A tryptophan lies on the helical face of the target, a ParB-like nuclease domain protein from Caudoviricetes, offering a broad aromatic surface among mostly nonpolar neighbours. The binder was a 125-residue nanobody, numbered sequentially along its chain, as was the target. All structures and outcomes below were computed, and no affinity was measured.

Target sequence: MNSMRLDELMSQYRPGSRTDWWLWSDEFQDLWSRQPDYMAKLLADINANGIHDPICLGTDGRIWDGHHRIAIATALGFQRVPVE

Starting nanobody: DVQLVESGGGLVQPGGSLRLSCAASGRTVSDLANGWFRQAPGKEREFVVAIFFDVPINDAVSLEGRFTISRDNAKNTVYLQINSLRPEDTAVYYCASGDISGFFNLKNPNSYAYWGQGTLVTVSS

Predicted structure:
Amino acid sequence: MNSMRLDELMSQYRPGSRTDWWLWSDEFQDLWSRQPDYMAKLLADINANGIHDPICLGTDGRIWDGHHRIAIATALGFQRVPVE
Amino acid sequence: DVQLVESGGGLVQPGGSLRLSCAASGRTVSDLANGWFRQAPGKEREFVVAIFFDVPINDAVSLEGRFTISRDNAKNTVYLQINSLRPEDTAVYYCASGDISGFFNLKNPNSYAYWGQGTLVTVSS
């Protein structure tokens, strides 16, 4: 399983399915505000178990899957995340 | 606006225990991330433990599970239970609170907007 530095991932990729002006800070604010219970459950799981499902890097320079995991990795101070 | 006031520090012997309190006003602690940090003389402020959405976040590798965060929502107060105190735990302990926004990192003091004045814990050698 490949891994990538979280800071490099966010500098090289943009959130998927969003306009080019949508920043990672916008994505995180949206995720935390819209479904705080889901994010809290995922936070508890990742804090205890780590990230097992890799972040899906798109060939178009966007993230195709894993936005919630990236947000939680940021909140927990992870340096690297698994990628595919 | 949020105000935080720490209490419960003091002089203790090695092996002892203390409970620090962080009384909050202005906002409900359950709506915020709440963290404890400490700063020993001549050292950088370091993360101890945090709680967010009732999930405690700690660095178990560095702190060996001796530090436990809790909240009493009725009293709007956050606690830090410190067990098996060692001289190396001597520091000013700070509580901190903040909203999750953007690139919030629960272990980074720069992510927290609100800080108490600190309470000194001294562990005699």

In the starting model, the binder's Phe52 and Phe53 in CDR2 and Ile100 in CDR3 gathered around the target's Trp32. Each trial edited the parent sequence, meaning the best design up to that point.

## Trial 1

Mutant: V55F+F103T+L106S; predicted classification: strongly affinity-reducing. The variant could not be placed reliably on the target. In the parent, Val55 had rested against the target's Leu43 and Ala44, Phe103 against its Met10, Trp24 and Phe28, and Leu106 against its Ala75. Enlarging the first and making the others small and polar probably disrupted hydrophobic packing, although no single edit could be blamed.

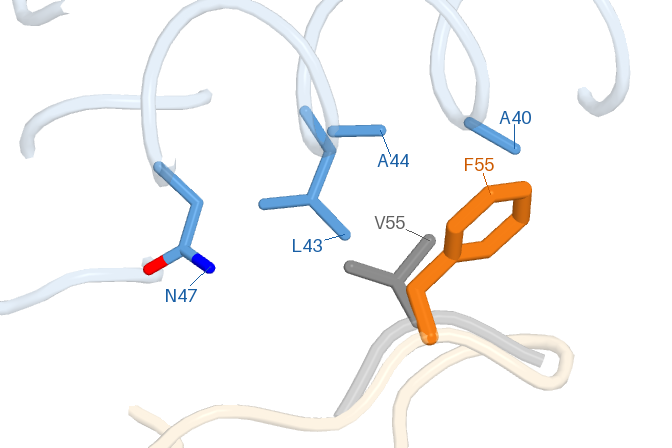
V55F, with the variant laid onto the earlier pose, near the target's Ala40, Leu43, Ala44 and Asn47 (old side chain gray, new orange, target blue). Dashes in these pictures mark polar contacts in a single prediction; the text follows the consensus of the predictions, so the two can differ.

## Trial 2

Of the parent sequence and the I57Y+N105F+K107Q variant, the better predicted binder was the parent, by far. Again, no dependable pose emerged. The binder's Ile57 had lain against the target's Asn47 and Leu76, while its Asn105 and Lys107 had skirted the target's Ala75 and Leu76. Two new aromatic rings may have crowded this edge.

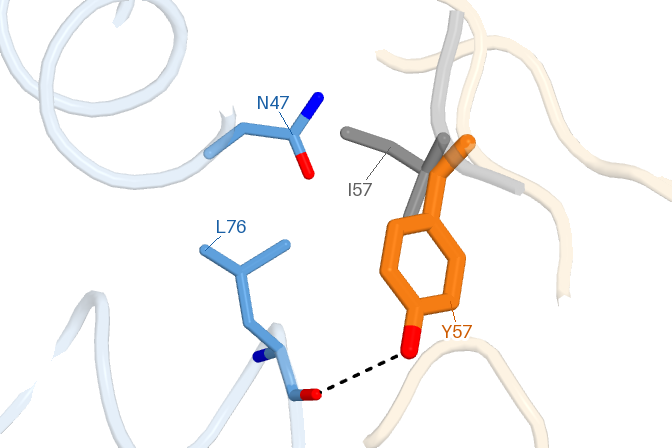
I57Y beside the target's Asn47 and Leu76.

## Trial 3

After V55M, the binder was predicted to hold the target more loosely than the parent did. Valine had contacted the target's Leu43 and Ala44, whereas methionine reached only Ala44. A short, branched side chain apparently fitted this helix surface better than a long, flexible one.

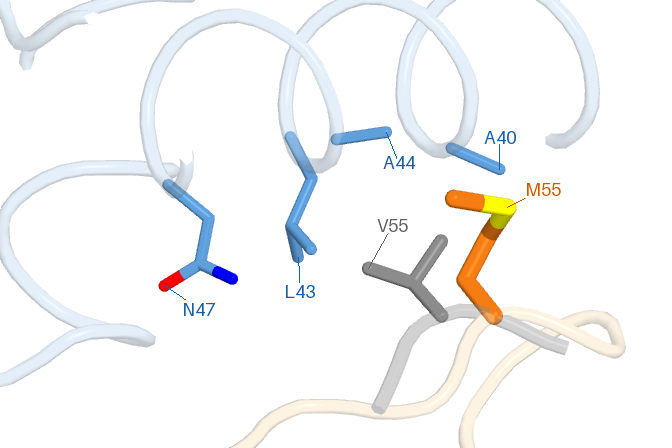
V55M near the target's Ala40, Leu43, Ala44 and Asn47.

## Trial 4

Relative to the parent, P56H+I57F+S101Q weakened the predicted association. The binder's His56 kept the backbone hydrogen bond to the target's Asn47, and Phe57 still met the target's Asn47 and Leu76. In CDR3, Gln101 only grazed the target's Gln29, as serine had. These contacts did not explain the loss.

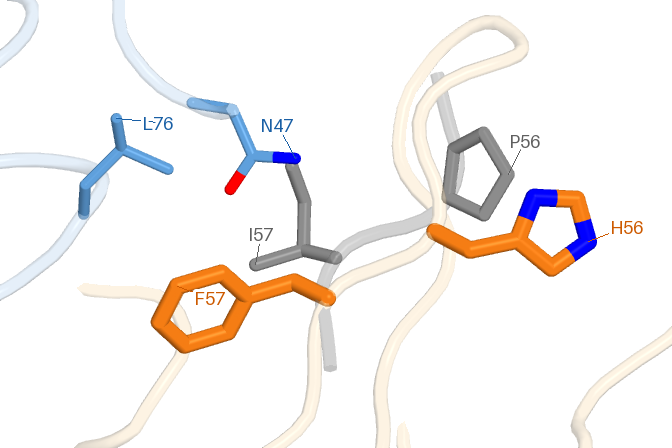
P56H and I57F beside the target's Asn47 and Leu76.

## Trial 5

Mutant: G102L; predicted classification: roughly affinity-neutral. Glycine had brushed the target's Ser25 and Phe28, and leucine found no lasting partner. The added hydrophobic bulk seemingly bought nothing, and the parent was retained.

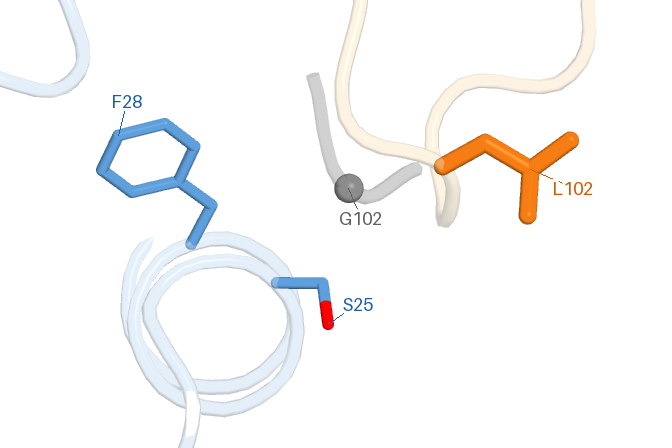
G102L near the target's Ser25 and Phe28.

## Trial 6

Between the parent and the I100G variant, the better predicted binder was the variant. Isoleucine's contact with the target's Trp32 disappeared, and glycine only skimmed the target's Gln29. However, the binder's Phe104 now met the target's Trp32 and Ala75, and the backbone of its Gly102 hydrogen-bonded to Gln29. The binder's Phe103 lost the target's Trp24. Glycine probably let CDR3 resettle, with a net benefit in this sequence. I100G was carried forward.

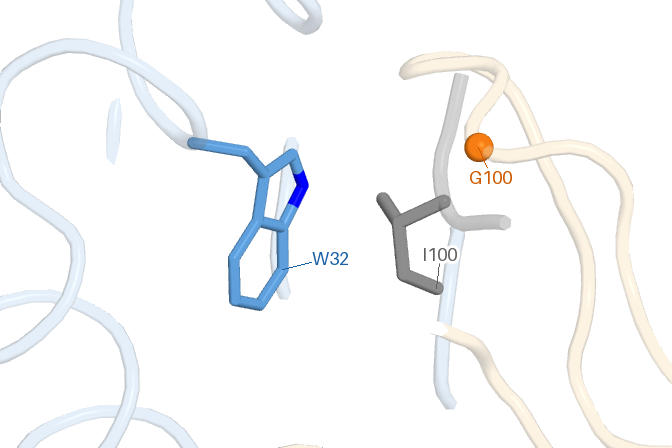
I100G beside the target's Trp32.

## Trial 7

With F53L+G102L+F104Y, the modelled grip on the target was looser than the parent's. The binder's Leu53 kept the target's Trp32 and Ala40 but lost Pro36. Leu102 lacked glycine's hydrogen bond to the target's Gln29, and Tyr104 gave up both the packing and the backbone hydrogen bond to the target's Ala75, along with the Trp32 contact. Any of these losses could have contributed.

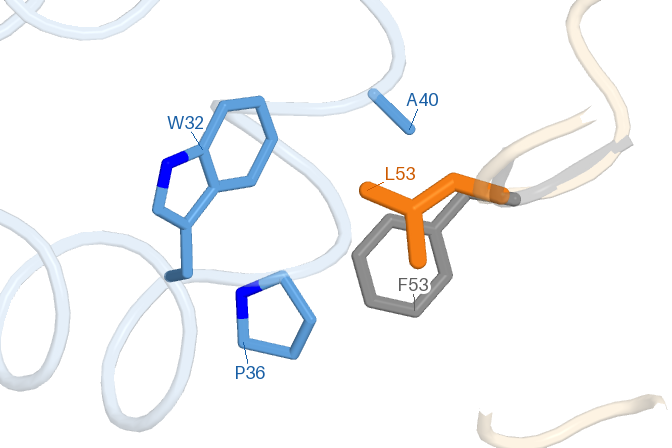
F53L near the target's Trp32, Pro36 and Ala40.

## Trial 8

Compared with the parent, P56L+F104A greatly weakened the predicted association. Alanine could not replace the phenyl ring against the target's Trp32 and Ala75, and Leu56 lost the backbone hydrogen bond to the target's Asn47. The binder's Ile57 and Gly102 also lost their contacts. Although its Val55 gained Asn47, both loops appeared to have loosened.

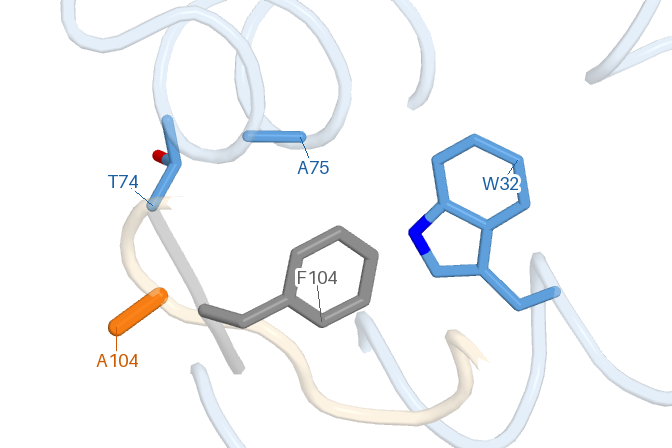
F104A near the target's Trp32, Thr74 and Ala75.

## Trial 9

Mutant: S101T+F104W; predicted classification: affinity-reducing. The binder's Trp104 kept the backbone hydrogen bond to the target's Ala75, but lay against Ser25, Phe28 and Thr74 instead of Trp32 and Ala75. Thr101 lost serine's faint contact with the target's Gln29. The larger ring may have been unable to sit where phenylalanine had, though its effect was not isolated.

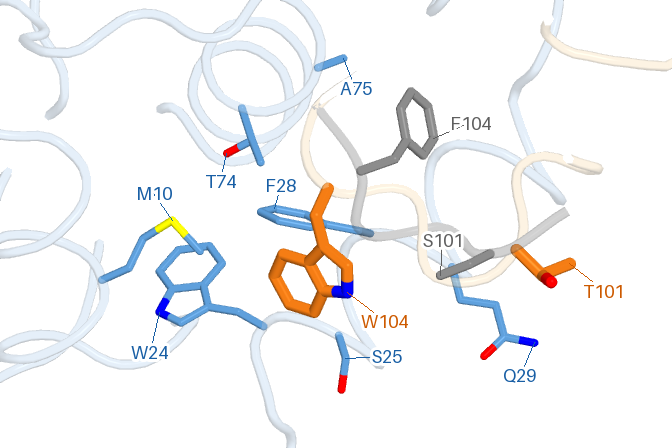
S101T and F104W among target residues including Ser25, Phe28, Gln29, Thr74 and Ala75.

## Trial 10

Of the parent and the P56I+S101G variant, the variant was predicted to bind better. The binder's Ile56 preserved the backbone hydrogen bond to the target's Asn47, and Gly101 lightly touched the target's Trp32. The binder's Phe103 regained the target's Trp24 while leaving Thr74, although the Gly102 hydrogen bond and Ile57's contact with Asn47 were lost. A more pliable CDR3 may have seated Phe103 better. Both edits were carried forward.

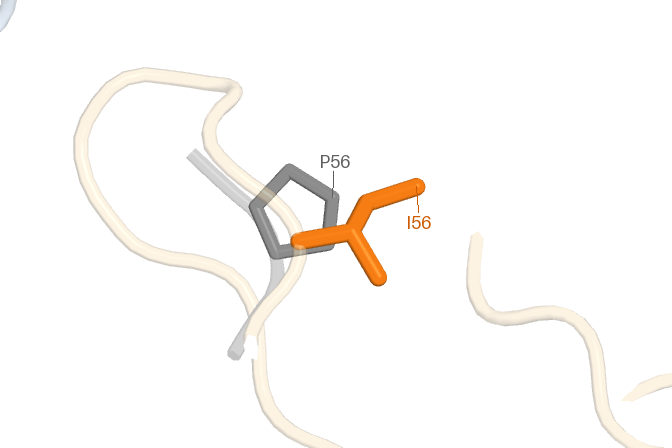
P56I, with no target residue close enough to be drawn.

## Trial 11

After F52L, the binder was expected to hold the target less tightly than the parent did. Leucine contacted the target's Trp32 and Leu43, just as phenylalanine had, but the binder's Phe103 lost the target's Ser25. The smaller side chain may have supported the interface less well in this sequence.

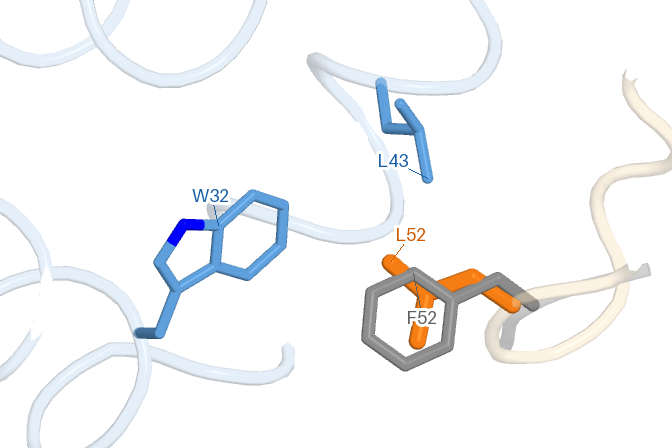
F52L beside the target's Trp32 and Leu43.

## Trial 12

Relative to the parent, G101S weakened the computed association. Serine lacked glycine's slight contact with the target's Trp32, although the binder's Phe104 gained a backbone hydrogen bond to the target's Ala75. This reversion isolated a benefit of Gly101, plausibly from backbone freedom, since neither residue made much contact.

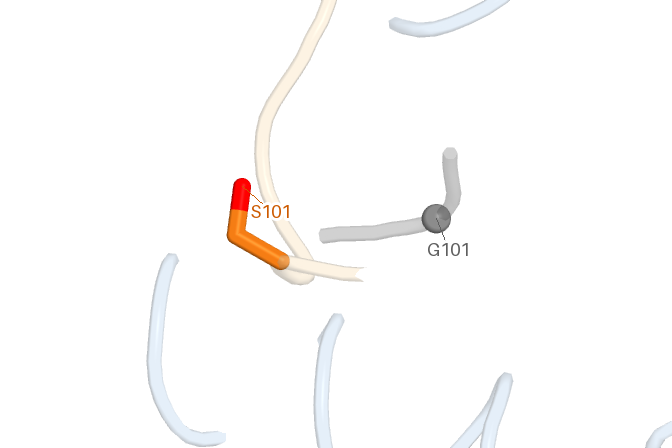
G101S, with the old binder laid onto the new pose and no target residue close enough to be drawn.

## Trial 13

Mutant: G101S+L106I; predicted classification: strongly affinity-reducing. The binder's Ile106 retained leucine's packing and backbone hydrogen bond with the target's Ala75. Ser101 again made no lasting contact, and the binder's Phe103 lost the target's Trp24. Because G101S alone had cost less, L106I appeared to add a penalty, perhaps because branching next to the backbone distorted the loop.

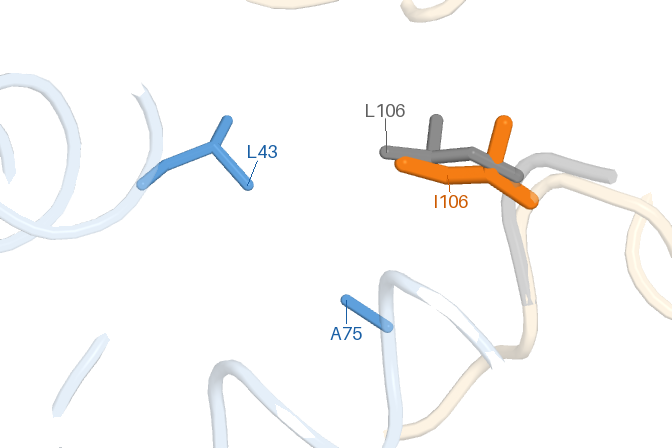
L106I near the target's Leu43 and Ala75.

## Trial 14

Between the parent and the D31S+F52L+G100I variant, the predictions favored the variant. Position 31, in CDR1, had no lasting target contact before or after. The binder's Leu52 kept the target's Trp32 and Leu43, and the restored Ile100 again rested against Trp32. Gly102 recovered its hydrogen bond to the target's Gln29, while the binder's Lys107 leaned on the target's Leu76 and hydrogen-bonded to its backbone.

F52L alone had been unfavorable, and removing Ile100 had once helped, so these positions evidently depended on the surrounding sequence. Leu52 and Ile100 may have shared the tryptophan surface well, but the contribution of D31S could not be separated. All three edits were carried forward.

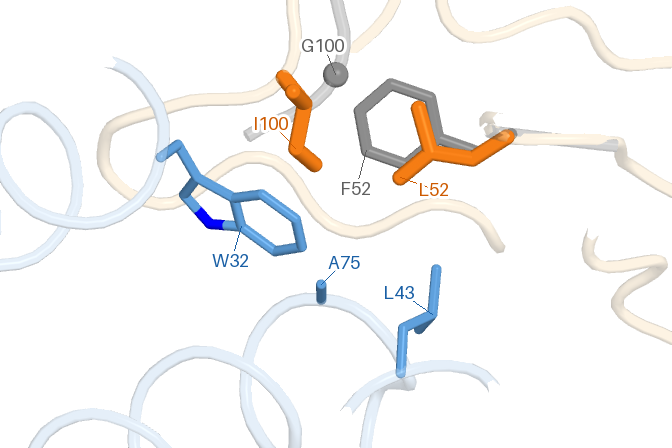
F52L and G100I near the target's Trp32, Leu43 and Ala75.

## Trial 15

With I100K+G102I+F103V, the predicted hold on the target was far looser than the parent's. The binder's Lys100 scarcely reached the target's Trp32, and Ile102 lost the hydrogen bond to the target's Gln29. Val103 made none of phenylalanine's contacts with the target's Met10, Trp24, Ser25 and Phe28. Together, the edits stripped away much of CDR3's hydrophobic contact, a likely cause of the decline.

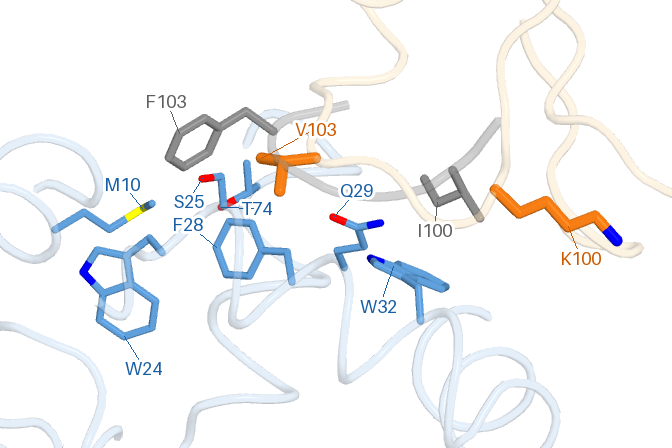
I100K and F103V near target residues including Met10, Trp24, Phe28 and Trp32.

## Trial 16

Against the parent, V55N greatly weakened the predicted association. Asparagine still met the target's Leu43 and Ala44 but lost Asn47. The binder's Leu52 also lost Leu43, and its Lys107 let go of the target's Leu76. Setting a polar amide against nonpolar side chains was probably costly and may have shifted the pose.

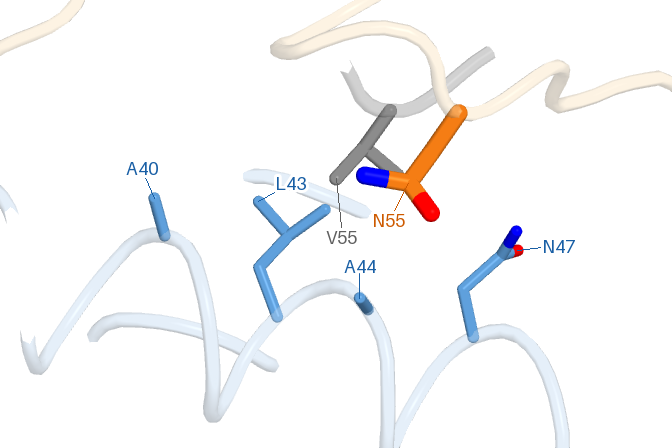
V55N near the target's Ala40, Leu43, Ala44 and Asn47.

## What the target favored

The best design came from trial 14 and differed from the start by D31S+F52L+P56I+S101G. It had a confidently modelled interface and was predicted to bind far better than the starting nanobody.

Final sequence: DVQLVESGGGLVQPGGSLRLSCAASGRTVSSLANGWFRQAPGKEREFVVAILFDVIINDAVSLEGRFTISRDNAKNTVYLQINSLRPEDTAVYYCASGDIGGFFNLKNPNSYAYWGQGTLVTVSS

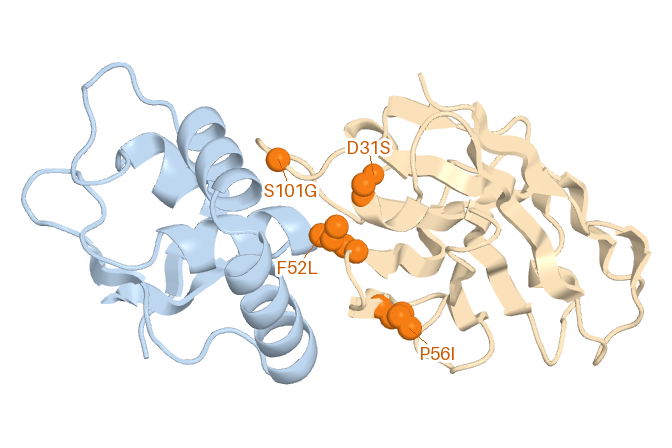
The final complex, with the target pale blue, the binder pale orange and the side chains that differ from the start as orange spheres.

The predictions favored hydrophobic cover for the target's Trp32, supplied by the binder's Leu52, Phe53 and Ile100, with the choices at 52 and 100 depending on context. They favored compact, nonpolar Val55 against the target's Leu43 and Ala44, and Ile57 against its Leu76. The binder's Phe103 occupied the target's patch of Met10, Trp24 and Phe28, and both variants lacking that ring fared far worse, though each carried other edits. Hydrogen bonds involving backbone atoms completed the interface, linking the binder's Ile56, Gly102, Leu106 and Lys107 to the target's Asn47, Gln29, Ala75 and Leu76, respectively.

The clearest things to avoid in the binder were a long or polar side chain at 55, serine in place of Gly101 and, probably, isoleucine in place of Leu106. Aromatic residues at 57 and replacements for Phe104 were also disfavored, but were tested only in combination. Overall, the predictions favored closely fitting nonpolar side chains and a CDR3 flexible enough to place them.